Biochemist: The target is a CBS domain-containing protein from Gammaproteobacteria. Where does our 80-residue minibinder meet it?

Structural biologist: On a mostly helical surface, using its first and third helices. Every structure and binding outcome here comes from a prediction model rather than a measurement.

Biochemist: The target sequence is: MTVGEHCNREVIVITGEESIKVAAQLMRKHHVGDVVLVEERKGKRVPVGIVTDRDLVVEVMAPGLAPEELAVRDIVVDSPFLVREEDSLFDVLEMMRGRRVRRVPVVDADGELVGIIAVDDLIGLLAEMLDDMAAVVGRQREREIERRP

The starting binder is: MSEEKKKEEYLEKLEELLDMMRDFLEDIRDNGGNSEEAKEYYKKEQKAYKEITKNFPPSPQFNKMYELFVKLLGIVFSNQ

Predicted structure:
């Protein structure tokens, strides 16, 4: 299982000059808990950070700051944790556990943003796998009941 | 216990385990999964898994699904 096979390719992005209010509006509009901060470099979108709804609570609301007066760049630290499409999904999940992150941007060989690995998305995948297996077990139980003498 | 009853009991327990896992995932999605109650529930699930797989080797599909489940919960519990 590779990261590229299981990442969400619909990634909501923002640039550093946009306000924190715009970041919050994007989260609401697209029903996402994060947006990826990108910079354009040589025509490519390069991820340089992540803004989460938790960041908005902790870094903006709690200190009483005005979201419309802050730019995304003002609250995002540099050097985000990134992974590549060809990375092993299970290896990436172990790295996410160690780093205590629930979301990590995915890049291609050129460093361009191509997707995101998110625990919530993978919970949905796992639920599908459970549903599929439950159907198989249910058919097996029905066959076993039918074989009763 | 006949072989027929052993297989029927195995399938019933496996279905119960799958139901436990799905209920747990929905609780994580709704409530975050960061409580001591969630951790105790997870321990119960791991015990049930070991008991079930002791007598019947799981399918490759089950193994992949269960590994994903364990890895995801490792992340959920590390964020407390």
């Amino acid at each position: 299982m590779t990261v590229g096979e299981h990442c969400n390719r619909e990634v909501i992005v923002i640039t550093g000059e946009e306000s924190i209010k715009v970041a919050a509006q994007l989260m609401r509009k697209h029903h996402v808990g994060d947006v990826v901060l990108v910079e354009e470099r040589k025509g490519k979108r390069v991820p340089v950070g992540i803004v989460t709804d938790r960041d908005l609570v902790v870094e903006v609301m709690a200190p009483g700051l005005a979201p419309e007066e802050l730019a995304v760049r003002d609250i995002v630290v540099d050097s985000p944790f990134l992974v590549r499409e060809e990375d092993s999904l299970f290896d990436v999940l172990e790295m996410m556990r160690g780093r205590r992150v629930r979301r990590v941007p995915v890049v291609d060989a050129d460093g361009e943003l191509v997707g995101i690995i998110a625990v919530d998305d993978l919970i949905g995948l796992l639920a599908e796998m459970l549903d599929d297996m439950a159907a198989v077990v249910g058919r097996q139980r029905e066959r076993e009941i039918e074989r009763r003498p | 216990m006949s072989e027929e009853k052993k297989k029927e009991e195995y399938l019933e327990k496996l279905e119960e385990l799958l139901d436990m896992m799905r209920d747990f995932l929905e609780d994580i999605r709704d409530n975050g999964g960061n409580s001591e109650e969630a951790k105790e529930y997870y321990k119960k699930e791991q015990k049930a898994y070991k008991e079930i797989t002791k007598n019947f080797p799981p399918s490759p599909q089950f193994n992949k699904m269960y590994e994903l489940f364990v890895k995801l919960l490792g992340i959920v519990f590390s964020n407390q």

Structural biologist: Met1 and residues numbered above 80 are the target's; all others we name are the binder's. Each round is compared with the parent, the best design so far.

Biochemist: Will the target be bound less tightly with isoleucine in place of Glu8, glutamine in place of Glu15 and isoleucine in place of Gly74?

Structural biologist: Yes, less tightly, the model predicts. On helix 1, Ile8 trades a salt bridge with Arg148 for contact with Glu144 and Ile145, while Gln15 loses the bridge to Arg141. On helix 3, Ile74 reaches Arg97. We cannot separate their effects here.

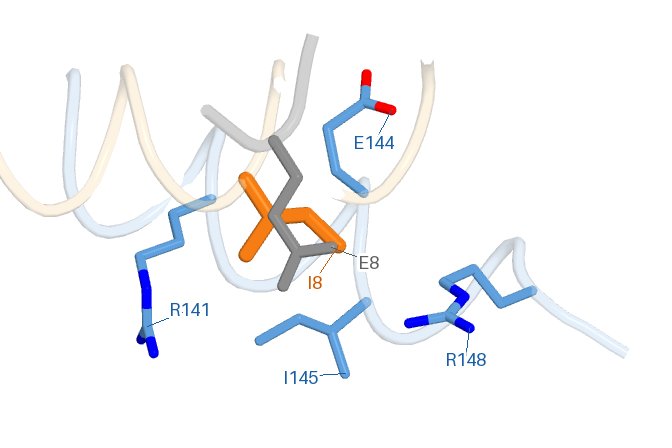
Isoleucine in place of Glu8 near Arg141, Glu144, Ile145 and Arg148, with the old side chain gray, the new one orange and target residues blue. Throughout, dashed lines are the polar contacts of just the one model drawn; only those that persist from model to model count as bonds in the text.

Biochemist: With tyrosine in place of Glu8, tryptophan in place of Leu14 and aspartate in place of Ser78, how well does it bind?

Structural biologist: Probably less well. Tyr8 gives up the salt bridge to lie against Arg141, Ile145 and Arg148, and Asp78 pairs with Arg97. Trp14, though larger than leucine, only grazes Val137, perhaps fitting poorly.

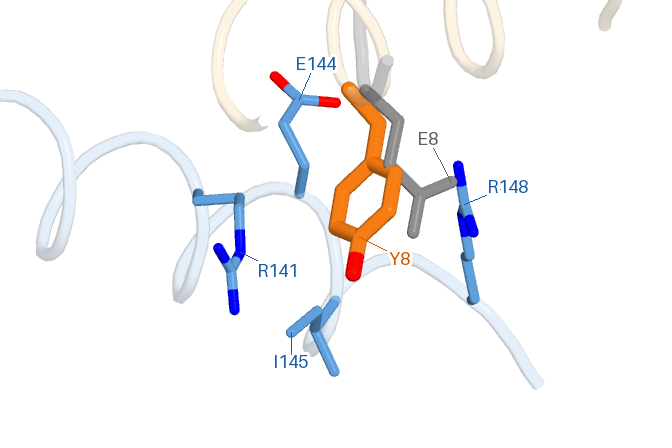
Tyrosine in place of Glu8, near Arg141, Ile145 and Arg148.

Biochemist: Quick check on alanine in place of Ser78 alone: gain, loss or wash?

Structural biologist: A predicted wash. This position, late in helix 3, loses its hydrogen bond to the Arg97 backbone but keeps its own backbone's bond to Arg100. The hydroxyl seems dispensable.

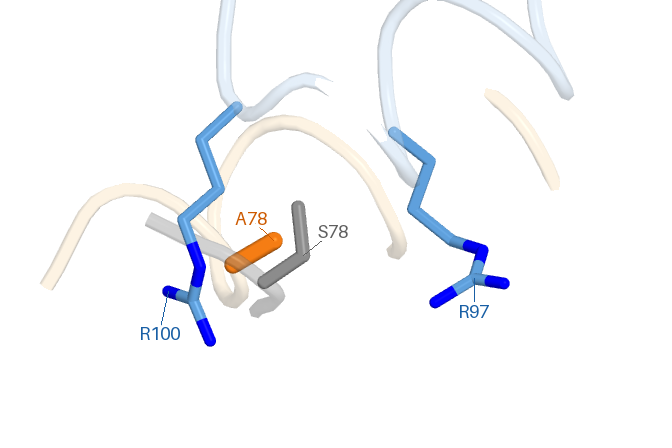
Alanine in place of Ser78, near Arg97 and Arg100.

Biochemist: What is your verdict on aspartate in place of Arg22, leucine in place of Gln61 and tyrosine in place of Ser78?

Structural biologist: Very unfavourable; predicted binding drops sharply. Helix 1's Arg22 pairs with Asp131, whereas Asp22 confronts it with like charge, a plausible cause. But Leu61 also loses a faint contact with Met133, and Tyr78 touches Arg97 without serine's hydrogen bonds.

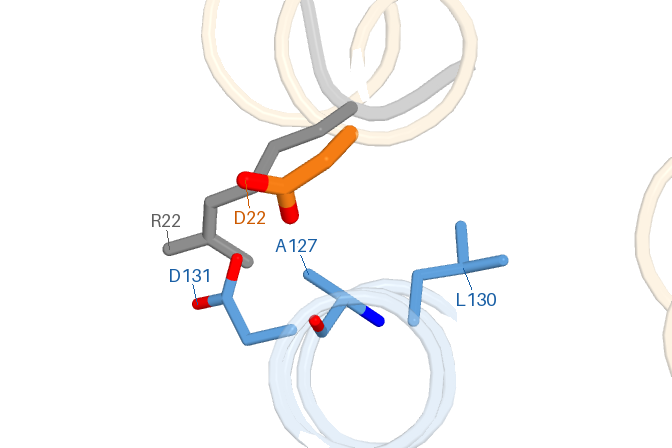
Aspartate in place of Arg22, near Ala127, Leu130 and Asp131.

Biochemist: Does arginine in place of Leu72 hurt or help?

Structural biologist: It hurts badly in the prediction, which cannot place the binder reliably. Leu72, on helix 3, nestles among Val119, Leu122, Ile123 and Leu126. Burying a charge among those hydrocarbon side chains is probably too costly.

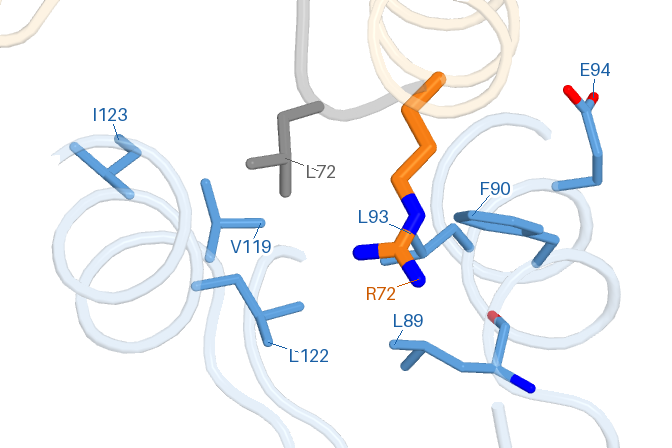
Arginine in place of Leu72, laid onto the parent's pose, near Val119, Leu122 and Ile123.

Biochemist: Does binding weaken with glutamate in place of Leu25, asparagine in place of Glu67 and glutamine in place of Asn79?

Structural biologist: Yes, greatly, by prediction, and the arrangement of the complex becomes uncertain. In the parent, Glu67 touches Phe90, Asn79 meets Arg100 and Arg102, and helix 1's Leu25 covers Ile123, Leu126, Ala127 and Leu130. I suspect the charge on that greasy patch, though it isn't isolated.

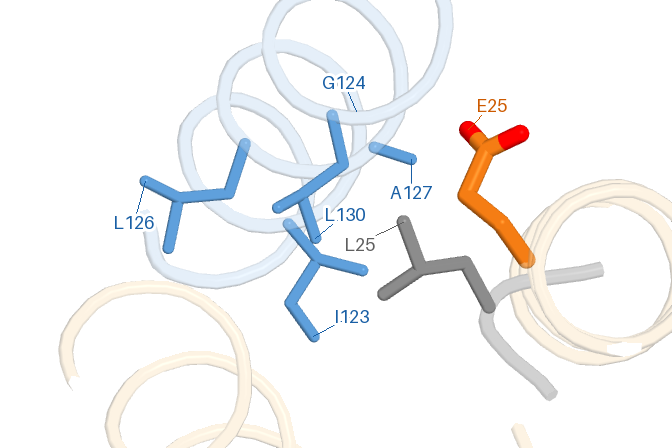
Glutamate in place of Leu25, near Ile123, Leu126, Ala127 and Leu130.

Biochemist: How well does it bind with only isoleucine in place of Glu8?

Structural biologist: Probably better, and this becomes the parent. Ile8 rests against Glu144 and Ile145, while Leu11 gains Val137 and Arg22 gains Ala127. Nonpolar contact apparently outweighs the Arg148 salt bridge, which suggests the first round's loss came from Gln15, Ile74 or both.

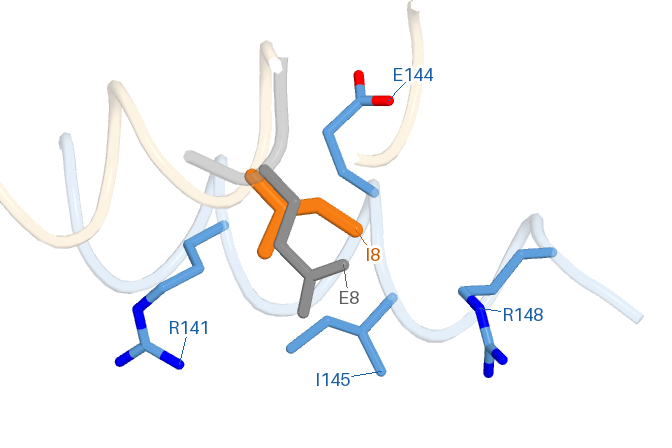
Isoleucine in place of Glu8, near Glu144, Ile145 and Arg148.

Biochemist: Alanine in place of Lys7, leucine in place of Lys71 and isoleucine in place of Val76: gain, loss or wash?

Structural biologist: A modelled loss. Two salt bridges disappear, from Lys7 to Glu144 and from Lys71 to Glu94. Leu71 still touches Leu93 and Glu94, and Ile76 sits closer against Val119 and Ile123, but that apparently doesn't compensate.

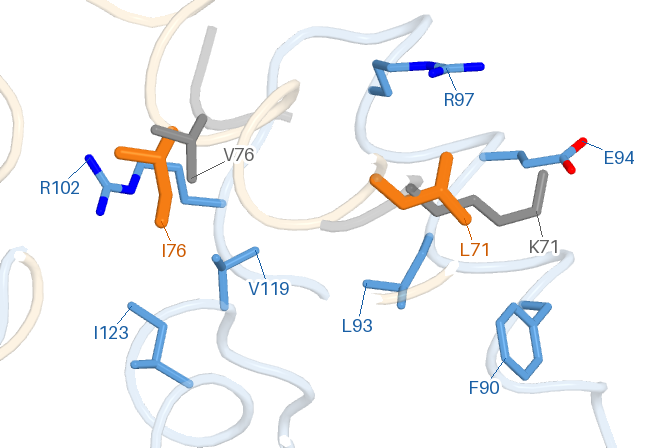
Leucine in place of Lys71 and isoleucine in place of Val76, near Leu93, Glu94, Val119 and Ile123.

Biochemist: Your verdict on alanine in place of Met21?

Structural biologist: Strongly unfavourable; expected binding falls a long way. Both side chains touch Leu130 from helix 1, so the contacts don't explain it. Methionine may fill space that alanine leaves empty, or support the binder's own fold.

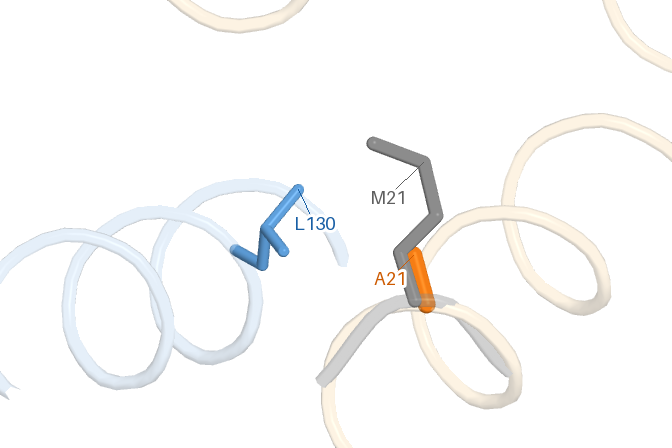
Alanine in place of Met21, beside Leu130.

Biochemist: Say whether glutamate in place of Asp27, methionine in place of Lys64 and alanine in place of Ser78 hurt or help.

Structural biologist: They help, the model says, and all three enter the parent. Lys64, on helix 3, only brushes Phe90, whereas the flexible, nonpolar Met64 reaches Met1, Phe90 and Met129. Position 27 stays off the target, and Ala78 makes the backbone bond to Arg100. Met64 is the likeliest contributor, but never appears alone.

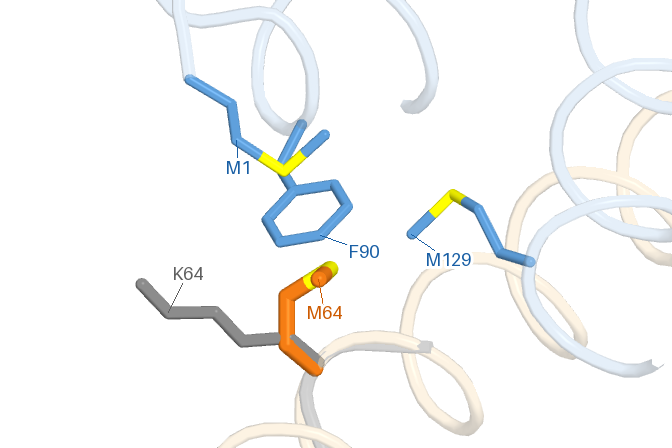
Methionine in place of Lys64, near Met1, Phe90 and Met129.

Biochemist: Is the target held less tightly with glutamate in place of Lys5, lysine in place of Arg22 and methionine in place of Leu68?

Structural biologist: No, about equally tightly in the model. Glu5 gains a salt bridge to Arg148, while Lys22 stays beside Asp131 without one. Met68 keeps leucine's contacts with Phe90 and Leu126. The effects may be small or may cancel, and the parent stays.

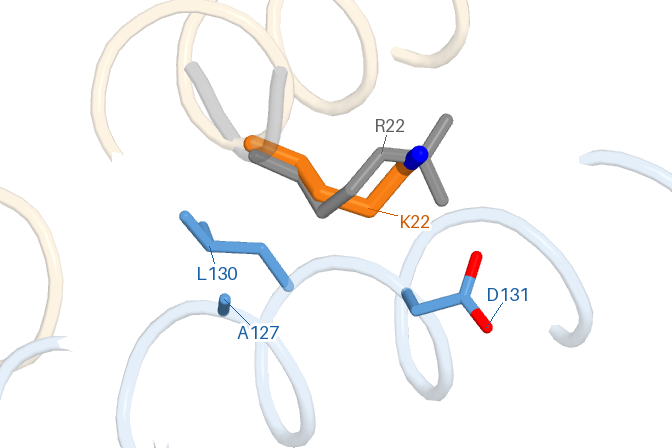
Lysine in place of Arg22, near Ala127, Leu130 and Asp131.

Biochemist: How does binding fare with isoleucine in place of Leu11, aspartate in place of Glu67 and alanine in place of Leu72?

Structural biologist: Probably far worse. Ile11 loses Val137, and Asp67 still meets Phe90. Ala72 hardly reaches the target, abandoning leucine's hold on Leu93, Leu122, Ile123 and Leu126. Taken with the arginine result, this suggests that position 72 needs nonpolar bulk.

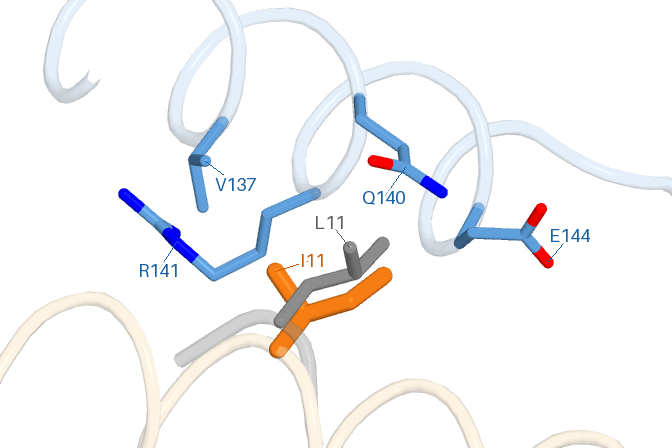
Isoleucine in place of Leu11, near Val137, Gln140 and Arg141.

Biochemist: Quick check on arginine in place of Leu25: gain, loss or wash?

Structural biologist: A large predicted loss. Arg25 touches Ile123 and Ala127 but loses Leu126, and Arg22 and Met65 shed contacts too. Either charge here accompanies a steep decline, so the patch seems to need a hydrophobic partner.

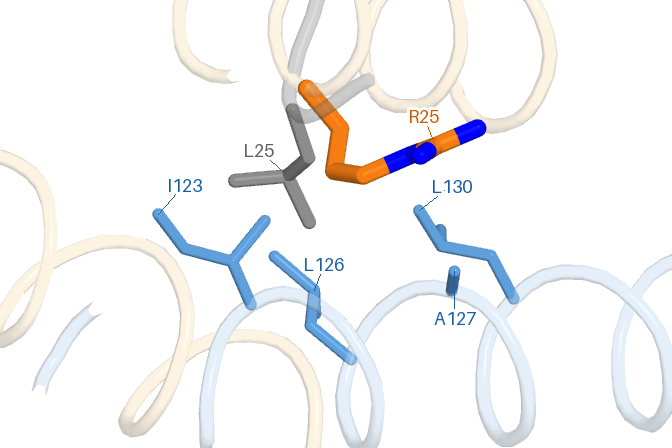
Arginine in place of Leu25, near Ile123, Leu126 and Ala127.

Biochemist: What verdict do you give lysine in place of Glu4, leucine in place of Ile8 and methionine in place of Leu68?

Structural biologist: Neutral; computed binding is flat. Lys4 hydrogen-bonds to the backbone of Ile145 and Arg147, Leu8 keeps Glu144 and Ile145 while exchanging Arg148 for Arg141, and Met68 adds Leu122. Extra contacts need not bring a gain.

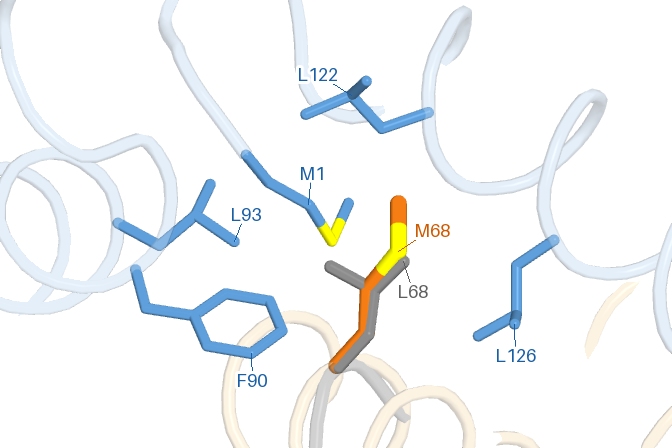
Methionine in place of Leu68, near Phe90, Leu122 and Leu126.

Biochemist: Do glutamate in place of Lys5, alanine in place of Tyr42 and isoleucine in place of Val76 hurt or help?

Structural biologist: Neither, by prediction. Glu5 only skims Arg148, and position 42, on helix 2, stays clear of the target. Ile76 fits more closely against Val119 and Ile123 and makes a backbone hydrogen bond to Arg102, without evident benefit.

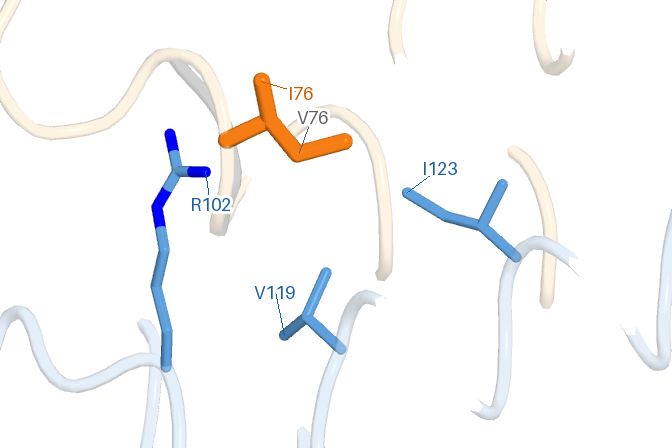
Isoleucine in place of Val76, near Arg102, Val119 and Ile123.

Biochemist: Will binding loosen with arginine in place of Ile8, arginine in place of Phe62 and lysine in place of Glu67?

Structural biologist: Yes, the model has it much looser. Arg8 replaces isoleucine's nonpolar contacts with a positive charge near Arg148. Arg62, on helix 3, loses phenylalanine's contact with Met133, while Lys67 still touches Phe90. Repulsion and lost hydrophobic contact could both contribute.

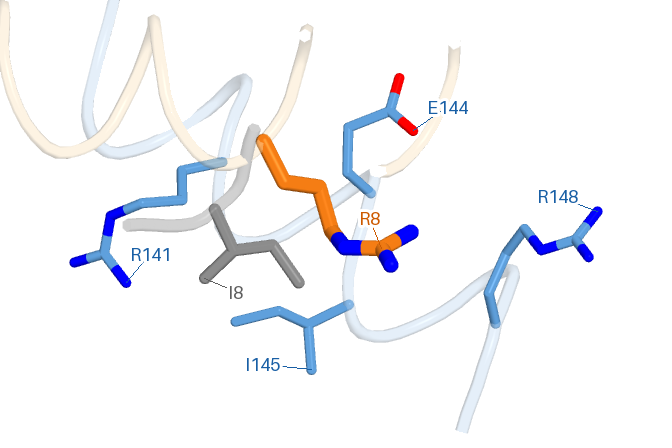
Arginine in place of Ile8, near Glu144, Ile145 and Arg148.

Biochemist: With aspartate in place of Asn79, how well does it bind?

Structural biologist: Probably about as well as before. Asn79 lies against the loop residues Arg100 and Arg102, while Asp79 forms a salt bridge with Arg102. At the binder's tip, water may compete for those charges and leave little benefit.

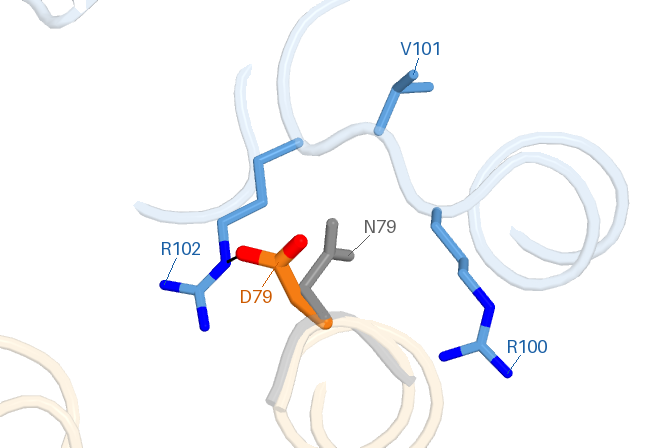
Aspartate in place of Asn79, near Arg100 and Arg102.

Biochemist: Arginine in place of Lys50: gain, loss or wash?

Structural biologist: A wash, as modelled. This helix 2 position keeps its charge, and neither side chain engages the target.

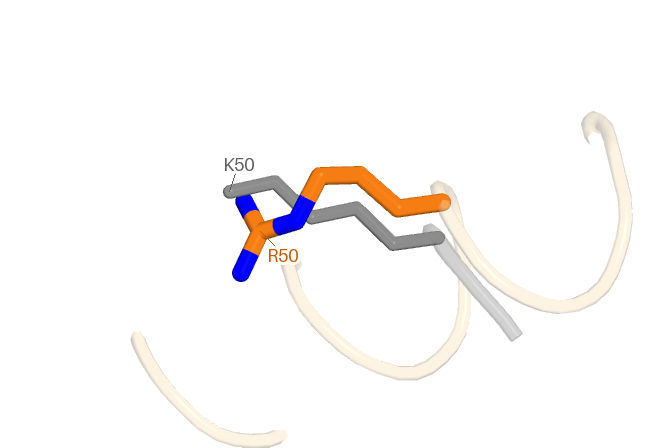
Arginine in place of Lys50, with no target residue close enough to draw.

Biochemist: And your verdict on lysine in place of Arg22 alone?

Structural biologist: Neutral; predicted binding holds level. Lys22 keeps contact with Ala127, Leu130 and Asp131 but lacks the salt bridge. A long, positive side chain may matter more than that exact pairing.

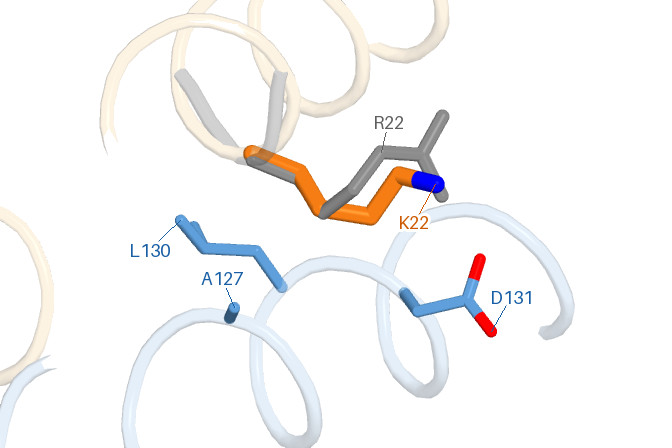
Lysine in place of Arg22, near Ala127, Leu130 and Asp131.

Biochemist: Which design comes out best overall?

Structural biologist: The one with isoleucine in place of Glu8, glutamate in place of Asp27, methionine in place of Lys64 and alanine in place of Ser78. It is predicted to bind far better than the start, with a confidently modelled interface.

Its sequence is: MSEEKKKIEYLEKLEELLDMMRDFLEEIRDNGGNSEEAKEYYKKEQKAYKEITKNFPPSPQFNMMYELFVKLLGIVFANQ

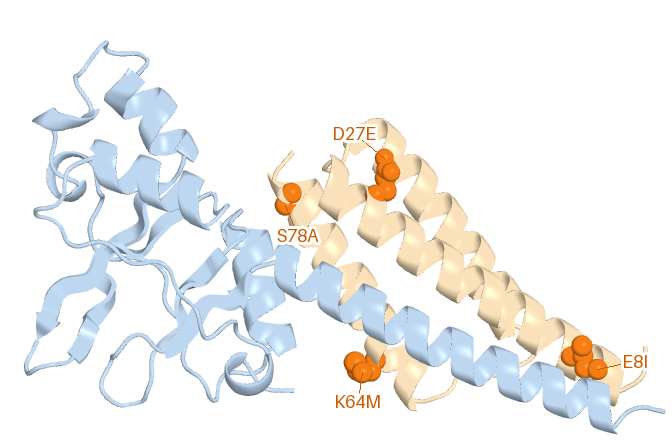
The whole final complex, with the target pale blue, the binder pale orange and side chains that differ from the start as orange spheres.

Biochemist: So what does this target want from a binder?

Structural biologist: The predictions favor a hydrophobic centre, with leucine at 25 and 72 covering the surface around Ile123 and Leu126, and methionine at 21 beside Leu130. Leu18, Phe62, Met65, Leu68 and Ile75 extend that nonpolar face in the model. At its edges, they favor isoleucine at 8 against Ile145 and, less certainly, methionine at 64 against Met1, Phe90 and Met129.

Around the centre, they favor arginine or lysine at 22 near Asp131. Keeping the salt bridges from Lys7, Glu15 and Lys71 looks prudent, though each is lost only alongside other substitutions. Serine or alanine serves at 78, and asparagine or aspartate at 79. The predictions argue against charge at 25 or 72, against shrinking 21 and probably 72, and, more tentatively, against like charges facing Asp131 or Arg148.